Researcher: An arginine on one of the target's helices stands beside a patch of valine and alanine, putting a positive charge next to an oily surface. The target is a polymerase beta nucleotidyltransferase domain-containing protein from Actinomycetota, possibly just one domain of it.

The target sequence is MIVVIPGALRGEIIDVLRGAGARFAFLHGSRASGACRPDSDVDVAAWWPGRAPQSFDVLLPPCVDLMVLNHAPLELAGRVALGGVLLFDDDPPARVHWVATTRKIYADELPRIRRSHREFMESMLRGR

The starting design, a 64-residue minibinder with two helices, is MSEEEEELIELAVKLSEIIQTLVERLWDIVDSGDESEEAKKKAETLEKIISKLRSILDEVYEQL

Predicted structure:
């Protein structure tokens, strides 16, 4: 699924992220569902080779939400690694390595995540 | 890093570059605002090809 944003906005996002030192970035989130609303935020995820900034220190347009992949929770980073749309990639070996590593870690954690979800659903059903 | 892992990484890079080229072409069509049947058909075809290539890339990642 391809997330659609205006070309000018897409270019500005890329320029800001590169200027902040990010080596690659993805589009992700609900806009990929095809149910985008005009006032919906644009979800972007980016990665840094060394010390990564906090998201609030990167000055992006107001409609853009930034996830710093270096600090992201595994469940969110895993979703990006599986389905994110690449915006730019200035370090292809690093990007491939990050994606492969994150997918492996996420897959290793899926049985535990699924068990926790099942236990939560069973607890809700018992409380009926 | 093994020689086999290096070859798989290179393949993933190359597949990603092809996908990125096609995504950029799809974005060009969407950004143009061209609503002709020809443009819609081109966009639909690109979306299908991109989807298939992403599936192949997923398989490459599973080997890493």
């Amino acid at each position: 699924m391809i997330v659609v944003i205006p070309g000018a906005l897409r270019g500005e996002i890329i320029d800001v992220l590169r200027g902040a030192g990010a080596r690659f970035a993805f589009l992700h989130g609900s806009r990929a569902s095809g149910a985008c609303r005009p006032d919906s935020d644009v979800d972007v995820a980016a990665w840094w080779p060394g010390r990564a900034p906090q998201s609030f220190d990167v000055l992006l347009p107001p409609c853009v939400d930034l996830m710093v992949l270096n600090h992201a929770p595994l469940e969110l980073a895993g979703r990006v690694a599986l389905g994110g749309v690449l915006l730019f990639d200035d370090d292809p070996p690093a990007r491939v390595h990050w994606v492969a590593t994150t997918r492996k870690i996420y897959a290793d954690e899926l049985p535990r995540i699924r068990r926790s979800h099942r236990e939560f659903m069973e607890s809700m059903l018992r409380g009926r | 890093m093994s020689e086999e892992e290096e070859e798989l990484i290179e393949l993933a890079v190359k597949l990603s570059e092809i996908i990125q080229t096609l995504v950029e072409r799809l974005w060009d069509i969407v950004d143009s605002g061209d609503e002709s049947e020809e443009a819609k058909k081109k966009a639909e075809t690109l979306e299908k090809i991109i989807s298939k290539l992403r599936s192949i890339l997923d398989e490459v990642y599973e080997q890493l």

Modeller: That arginine is the target's R103. All the structures and binding effects we discuss are predicted by computer, not measured in a laboratory.

Researcher: The first candidate has W to K at position 27 and Y to E at position 61. The binder's W27 lies against target I2, R10 and V85 and hydrogen-bonds to the V3 backbone. Its Y61 covers target V96, V99, A100 and R103 and hydrogen-bonds to R95. What happens?

Modeller: Predicted affinity decreases sharply, and no reliable binding arrangement emerges. Trading two broad rings for charged side chains probably removes too much nonpolar contact, though their effects cannot be separated.

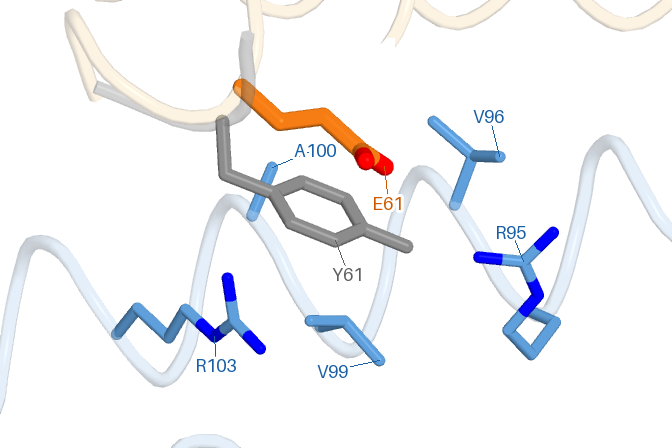
Y to E at binder position 61 near target R95, V96, V99, A100 and R103, with the old side chain gray, the new one orange and target residues blue. Only one of the repeated predictions is pictured each time, with dashes for its possible hydrogen bonds; the text counts only contacts that most of the models share.

Researcher: What about V to W at position 23? The valine only grazes target I2 and V85.

Modeller: This ranks higher and becomes the parent sequence. The tryptophan rests on both residues, apparently filling space that valine leaves open. Binder W27 shifts from target I2 to V4, binder E47 picks up I2, and binder D31 gains a hydrogen bond to the target's G7 backbone.

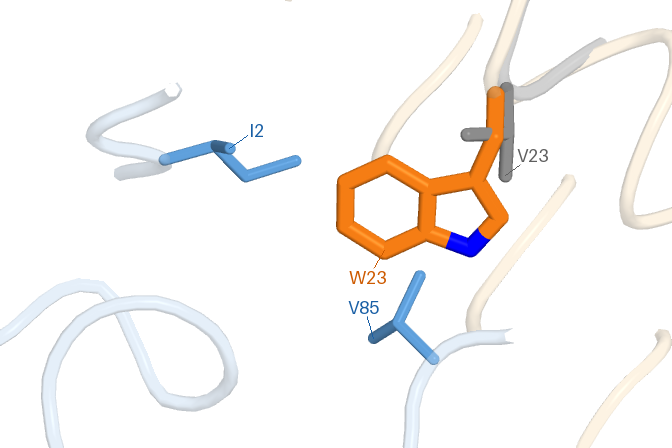
V to W at position 23, with target I2 and V85.

Researcher: Take W to E at position 23, giving up that ring, with L to V at position 64. The terminal leucine touches target A100, and its backbone hydrogen-bonds to K104.

Modeller: The pair underperforms in silico, so the parent stays. The glutamate hardly reaches target V85 and L86, while the valine keeps A100 but loses the K104 bond. Binder Q20, W27 and R54 lose contacts too. A carboxylate is probably a poor substitute for a ring on this nonpolar surface.

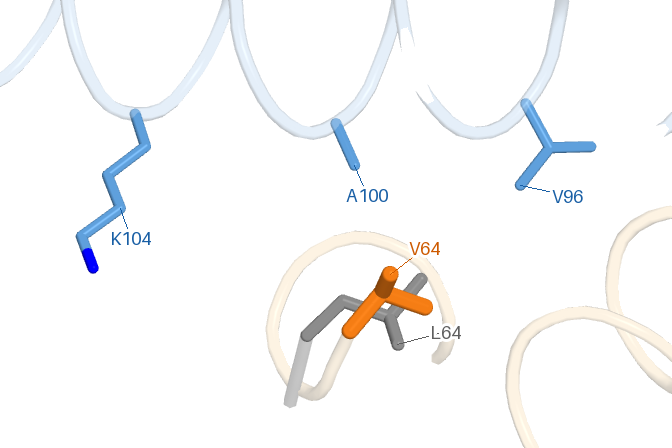
L to V at position 64, with target V96, A100 and K104.

Researcher: And Y to L at position 61 with L to E at position 64? Both old residues meet the target helix around A100.

Modeller: The candidate ranks far lower, and the binder sits differently. L61 now meets target L82, and E64 finds no lasting partner. The two original side chains may together hold this end in place.

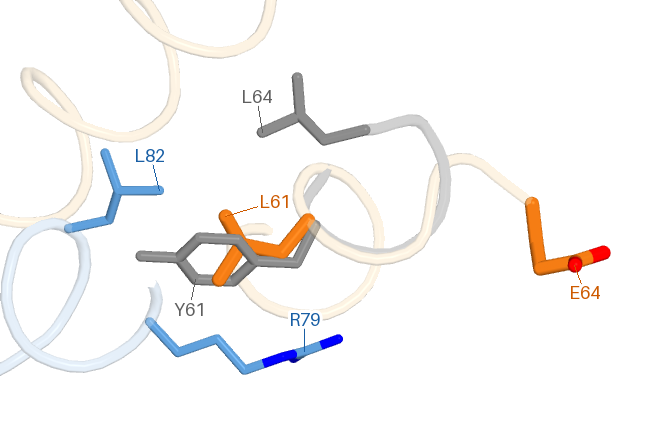
Y to L at position 61 and L to E at position 64, with the old binder overlaid on the new pose and target R79 and L82 drawn.

Researcher: How does D to Q at position 58 fare? The aspartate forms a salt bridge with target R103.

Modeller: It is predicted to destabilize the complex greatly. Glutamine still touches R103 but has no charge to pair with it. A close approach between binder R54 and that arginine also disappears, yet easing this repulsion does not compensate. As a lone mutation, it points to the salt bridge as important.

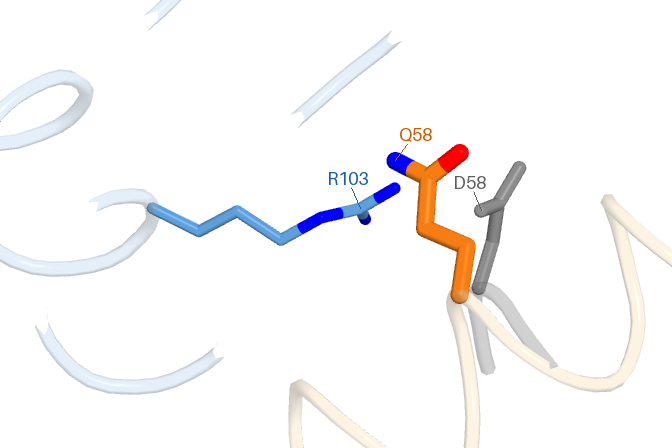
D to Q at position 58, with target R103.

Researcher: Next is L to M at position 26 with Y to H at position 61. The leucine contacts target I2, and the tyrosine spans V99, A100 and R103 while bonding to R95.

Modeller: Predicted affinity decreases, and the binder adopts another pose, with M26 on target V4 and H61 on R79. The smaller, more polar histidine may not hold tyrosine's patch, although the methionine could contribute.

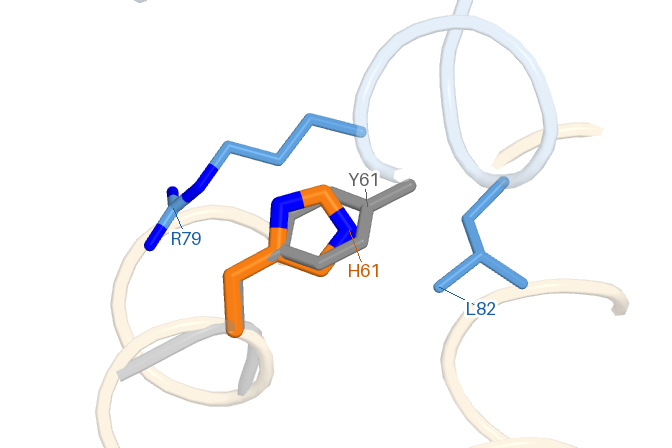
Y to H at position 61, with the old binder overlaid on the new pose and target R79 and L82 drawn.

Researcher: Consider I to V at position 9 and S to Q at position 16. The isoleucine sits on target V96, and the serine hydrogen-bonds to R95.

Modeller: Predicted affinity increases greatly, and both mutations enter the parent sequence. V9 keeps the V96 contact, while Q16 lies along target L86 and R95. Glutamine's longer reach may matter more than serine's bond, but neither mutation appears alone. The gain comes despite a few losses, including binder W27's contact with target V85.

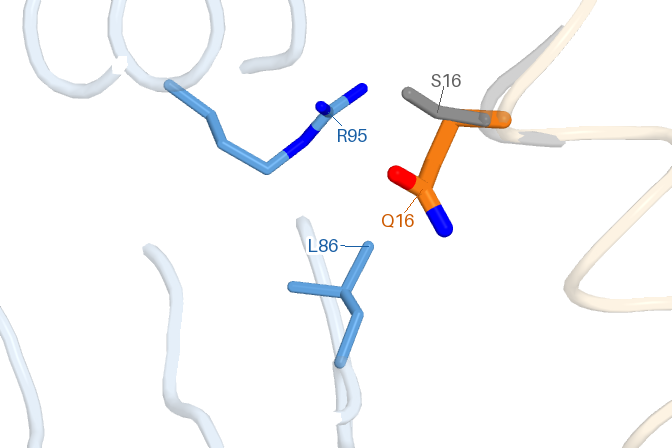
S to Q at position 16, with target L86 and R95.

Researcher: What of L to T at position 26, which touches target I2, and L to M at position 64, which meets A100 and K104?

Modeller: The ranking is essentially unchanged, so we keep the parent. T26 only brushes I2. M64 preserves the A100 contact and K104 bond and adds V96, while binder W23 gains target V3. Either both changes are tolerated or small gains and losses cancel.

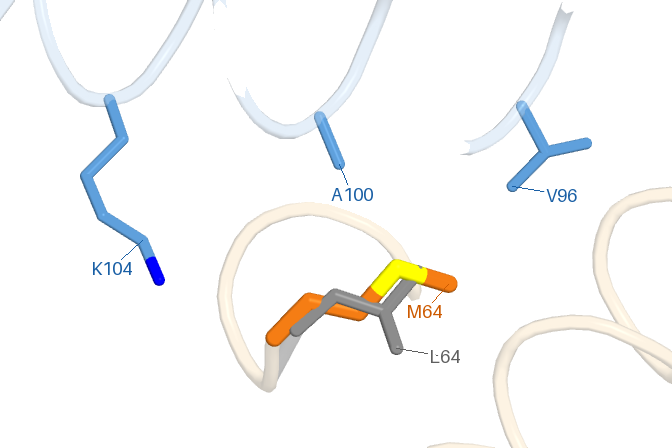
L to M at position 64, with target V96, A100 and K104.

Researcher: Suppose we have Q to L at position 16 and D to G at position 58. The glutamine rests on target L86 and R95, and the aspartate pairs with R103.

Modeller: That underperforms badly in silico, with no trustworthy pose. Glycine removes the charge and tends to loosen helices. Since losing that charge is already predicted to be costly, we learn little about leucine at 16.

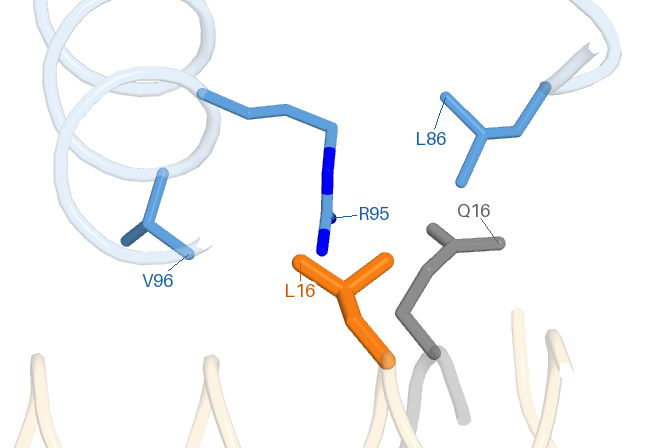
Q to L at position 16, with target L86, R95 and V96.

Researcher: And K to I at position 52, where the lysine has no persistent contact with the target?

Modeller: Predicted affinity holds about level, and the parent stands. Binder W23 picks up target V3, but the isoleucine itself makes no regular contact, which probably explains the indifference.

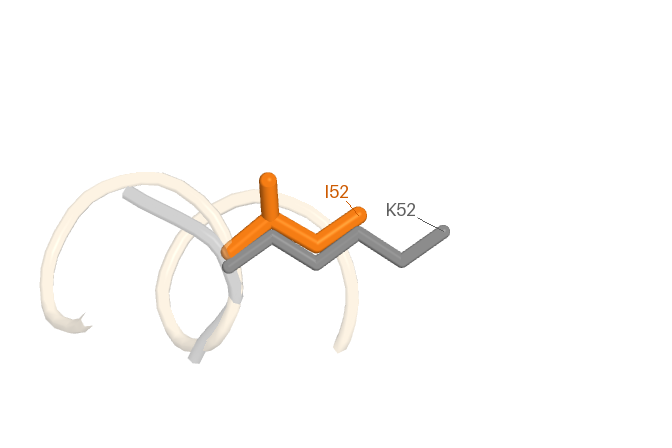
K to I at position 52, with no target residue near enough to draw.

Researcher: Now take D to G at position 31 with D to Q at position 58. Binder D31 pairs with target R10 and bonds to the G7 backbone, while D58 pairs with R103.

Modeller: This candidate ranks much lower. G31 loses both interactions. Q58 hydrogen-bonds to R103, and binder M1 reaches target H97, but these seem inadequate replacements for two salt bridges.

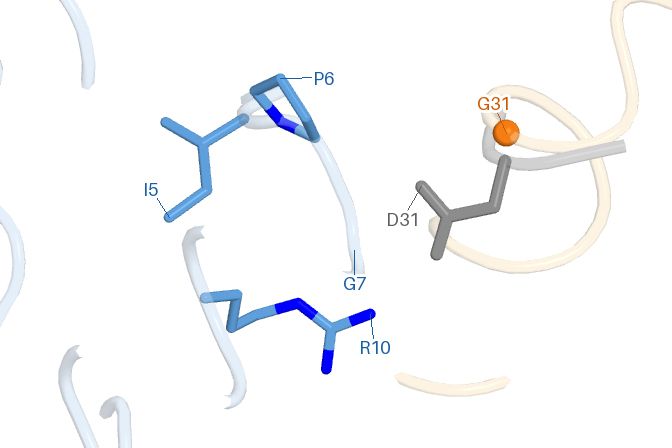
D to G at position 31, with target I5, P6, G7 and R10.

Researcher: What about Q to I at position 20 and V to T at position 30? The glutamine lies against target L86 and hydrogen-bonds to its backbone, and the valine touches V4.

Modeller: A steep decrease in predicted affinity follows, and the binder's placement becomes uncertain. Isoleucine's side chain cannot make that bond, and threonine brings a hydroxyl to a nonpolar contact. Either could be responsible.

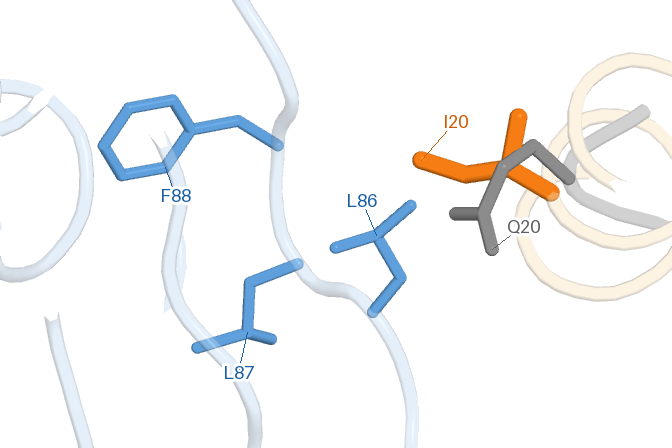
Q to I at position 20, with target L86, L87 and F88.

Researcher: How about L to F at position 26 and A to G at position 43? The leucine contacts target I2, which the alanine only skims.

Modeller: It performs about like the parent in silico and is not carried forward. F26 settles on target V4, and G43 has no stable contact. Exchanging one nonpolar partner for another may be an even trade.

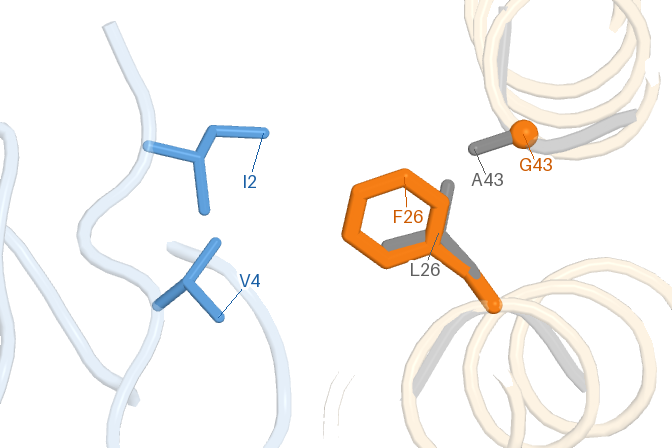
L to F at position 26 and A to G at position 43, with target I2 and V4.

Researcher: Then there is Q to K at position 16 with Y to R at position 61. The glutamine meets target L86 and R95, and the tyrosine covers V96, V99, A100 and R103.

Modeller: These are predicted to destabilize the complex severely, leaving no dependable pose. Both put positive charge near target arginines, so repulsion is plausible, on top of losing the ring.

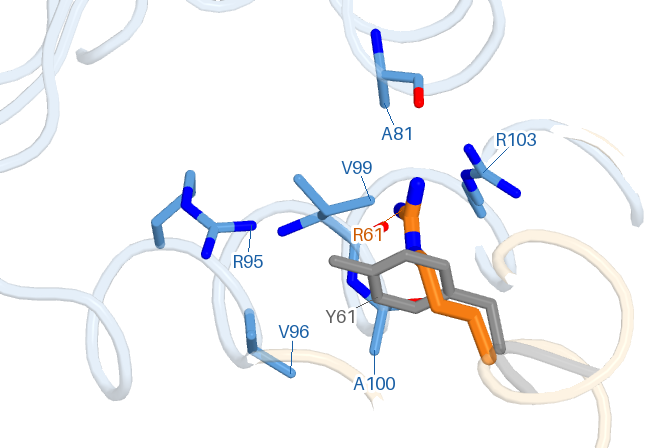
Y to R at position 61, with the variant overlaid on the earlier design's pose and target A81, R95, V96, V99, A100 and R103 drawn.

Researcher: What follows from D to V at position 31 and A to D at position 43? The aspartate engages target G7 and R10, and the alanine is just within reach of I2.

Modeller: The candidate ranks far below the parent. V31 has no consistent partner, and D43 remains marginal to I2. Binder W23 and W27 gain target V3 and I5, to little apparent benefit. Losing the R10 salt bridge and G7 bond is the likelier cause, though the new charge at 43 may also hurt.

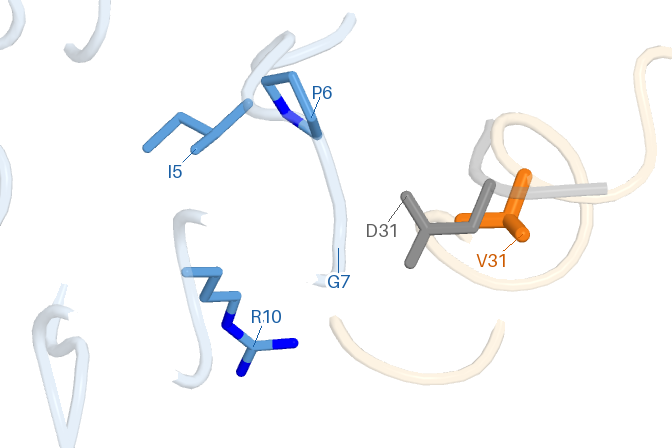
D to V at position 31, with target I5, P6, G7 and R10.

Researcher: And Q to H at position 20 with L to R at position 64? The glutamine contacts target L86 and bonds to its backbone, while the leucine meets A100 and bonds through its own backbone to K104.

Modeller: Predicted affinity decreases substantially. H20 keeps the backbone bond but not the packing, and R64 keeps A100 but loses the K104 bond. Binder R54 also comes close to target R103. Adding positive charge beside R103 and K104 is probably unfavorable, though the histidine may share the cost.

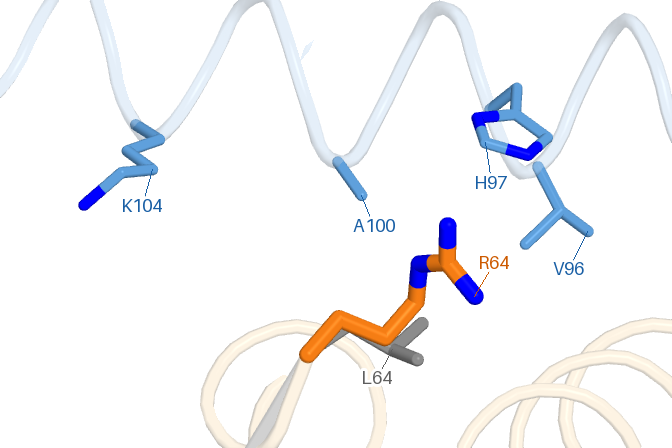
L to R at position 64, with target V96, H97, A100 and K104.

Researcher: Which design comes out best overall?

Modeller: The one carrying I to V at position 9, S to Q at position 16 and V to W at position 23. It ranks far higher than the start, with a confidently predicted interface.

Its sequence is MSEEEEELVELAVKLQEIIQTLWERLWDIVDSGDESEEAKKKAETLEKIISKLRSILDEVYEQL

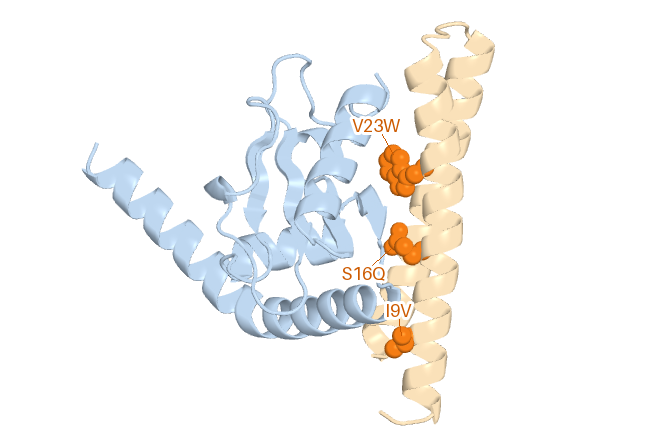
The whole final complex, with the target pale blue, the binder pale orange and side chains that differ from the start as orange spheres.

Researcher: So what does this target want from a binder?

Modeller: The predictions favor nonpolar coverage flanked by acidic residues. Binder W23, W27 and V30 cover target V85 and V4, while Y61 and an uncharged, nonpolar L64 or M64 cover the helix around A100. Binder V9 and A12 rest on target V96. Binder D58 pairs with target R103, and D31 with R10. Binder Q16 and Q20 lie along target L86, with Q20 and R54 hydrogen-bonding to the target's backbone. Single mutations support W23 and D58, whereas the other preferences rest on paired changes or modelled contacts. Positions 26 and 52 appear more forgiving.

The predictions argue against removing either aspartate, replacing the aromatic rings with smaller or charged side chains, and placing positive charge near the target's R95, R103 and K104.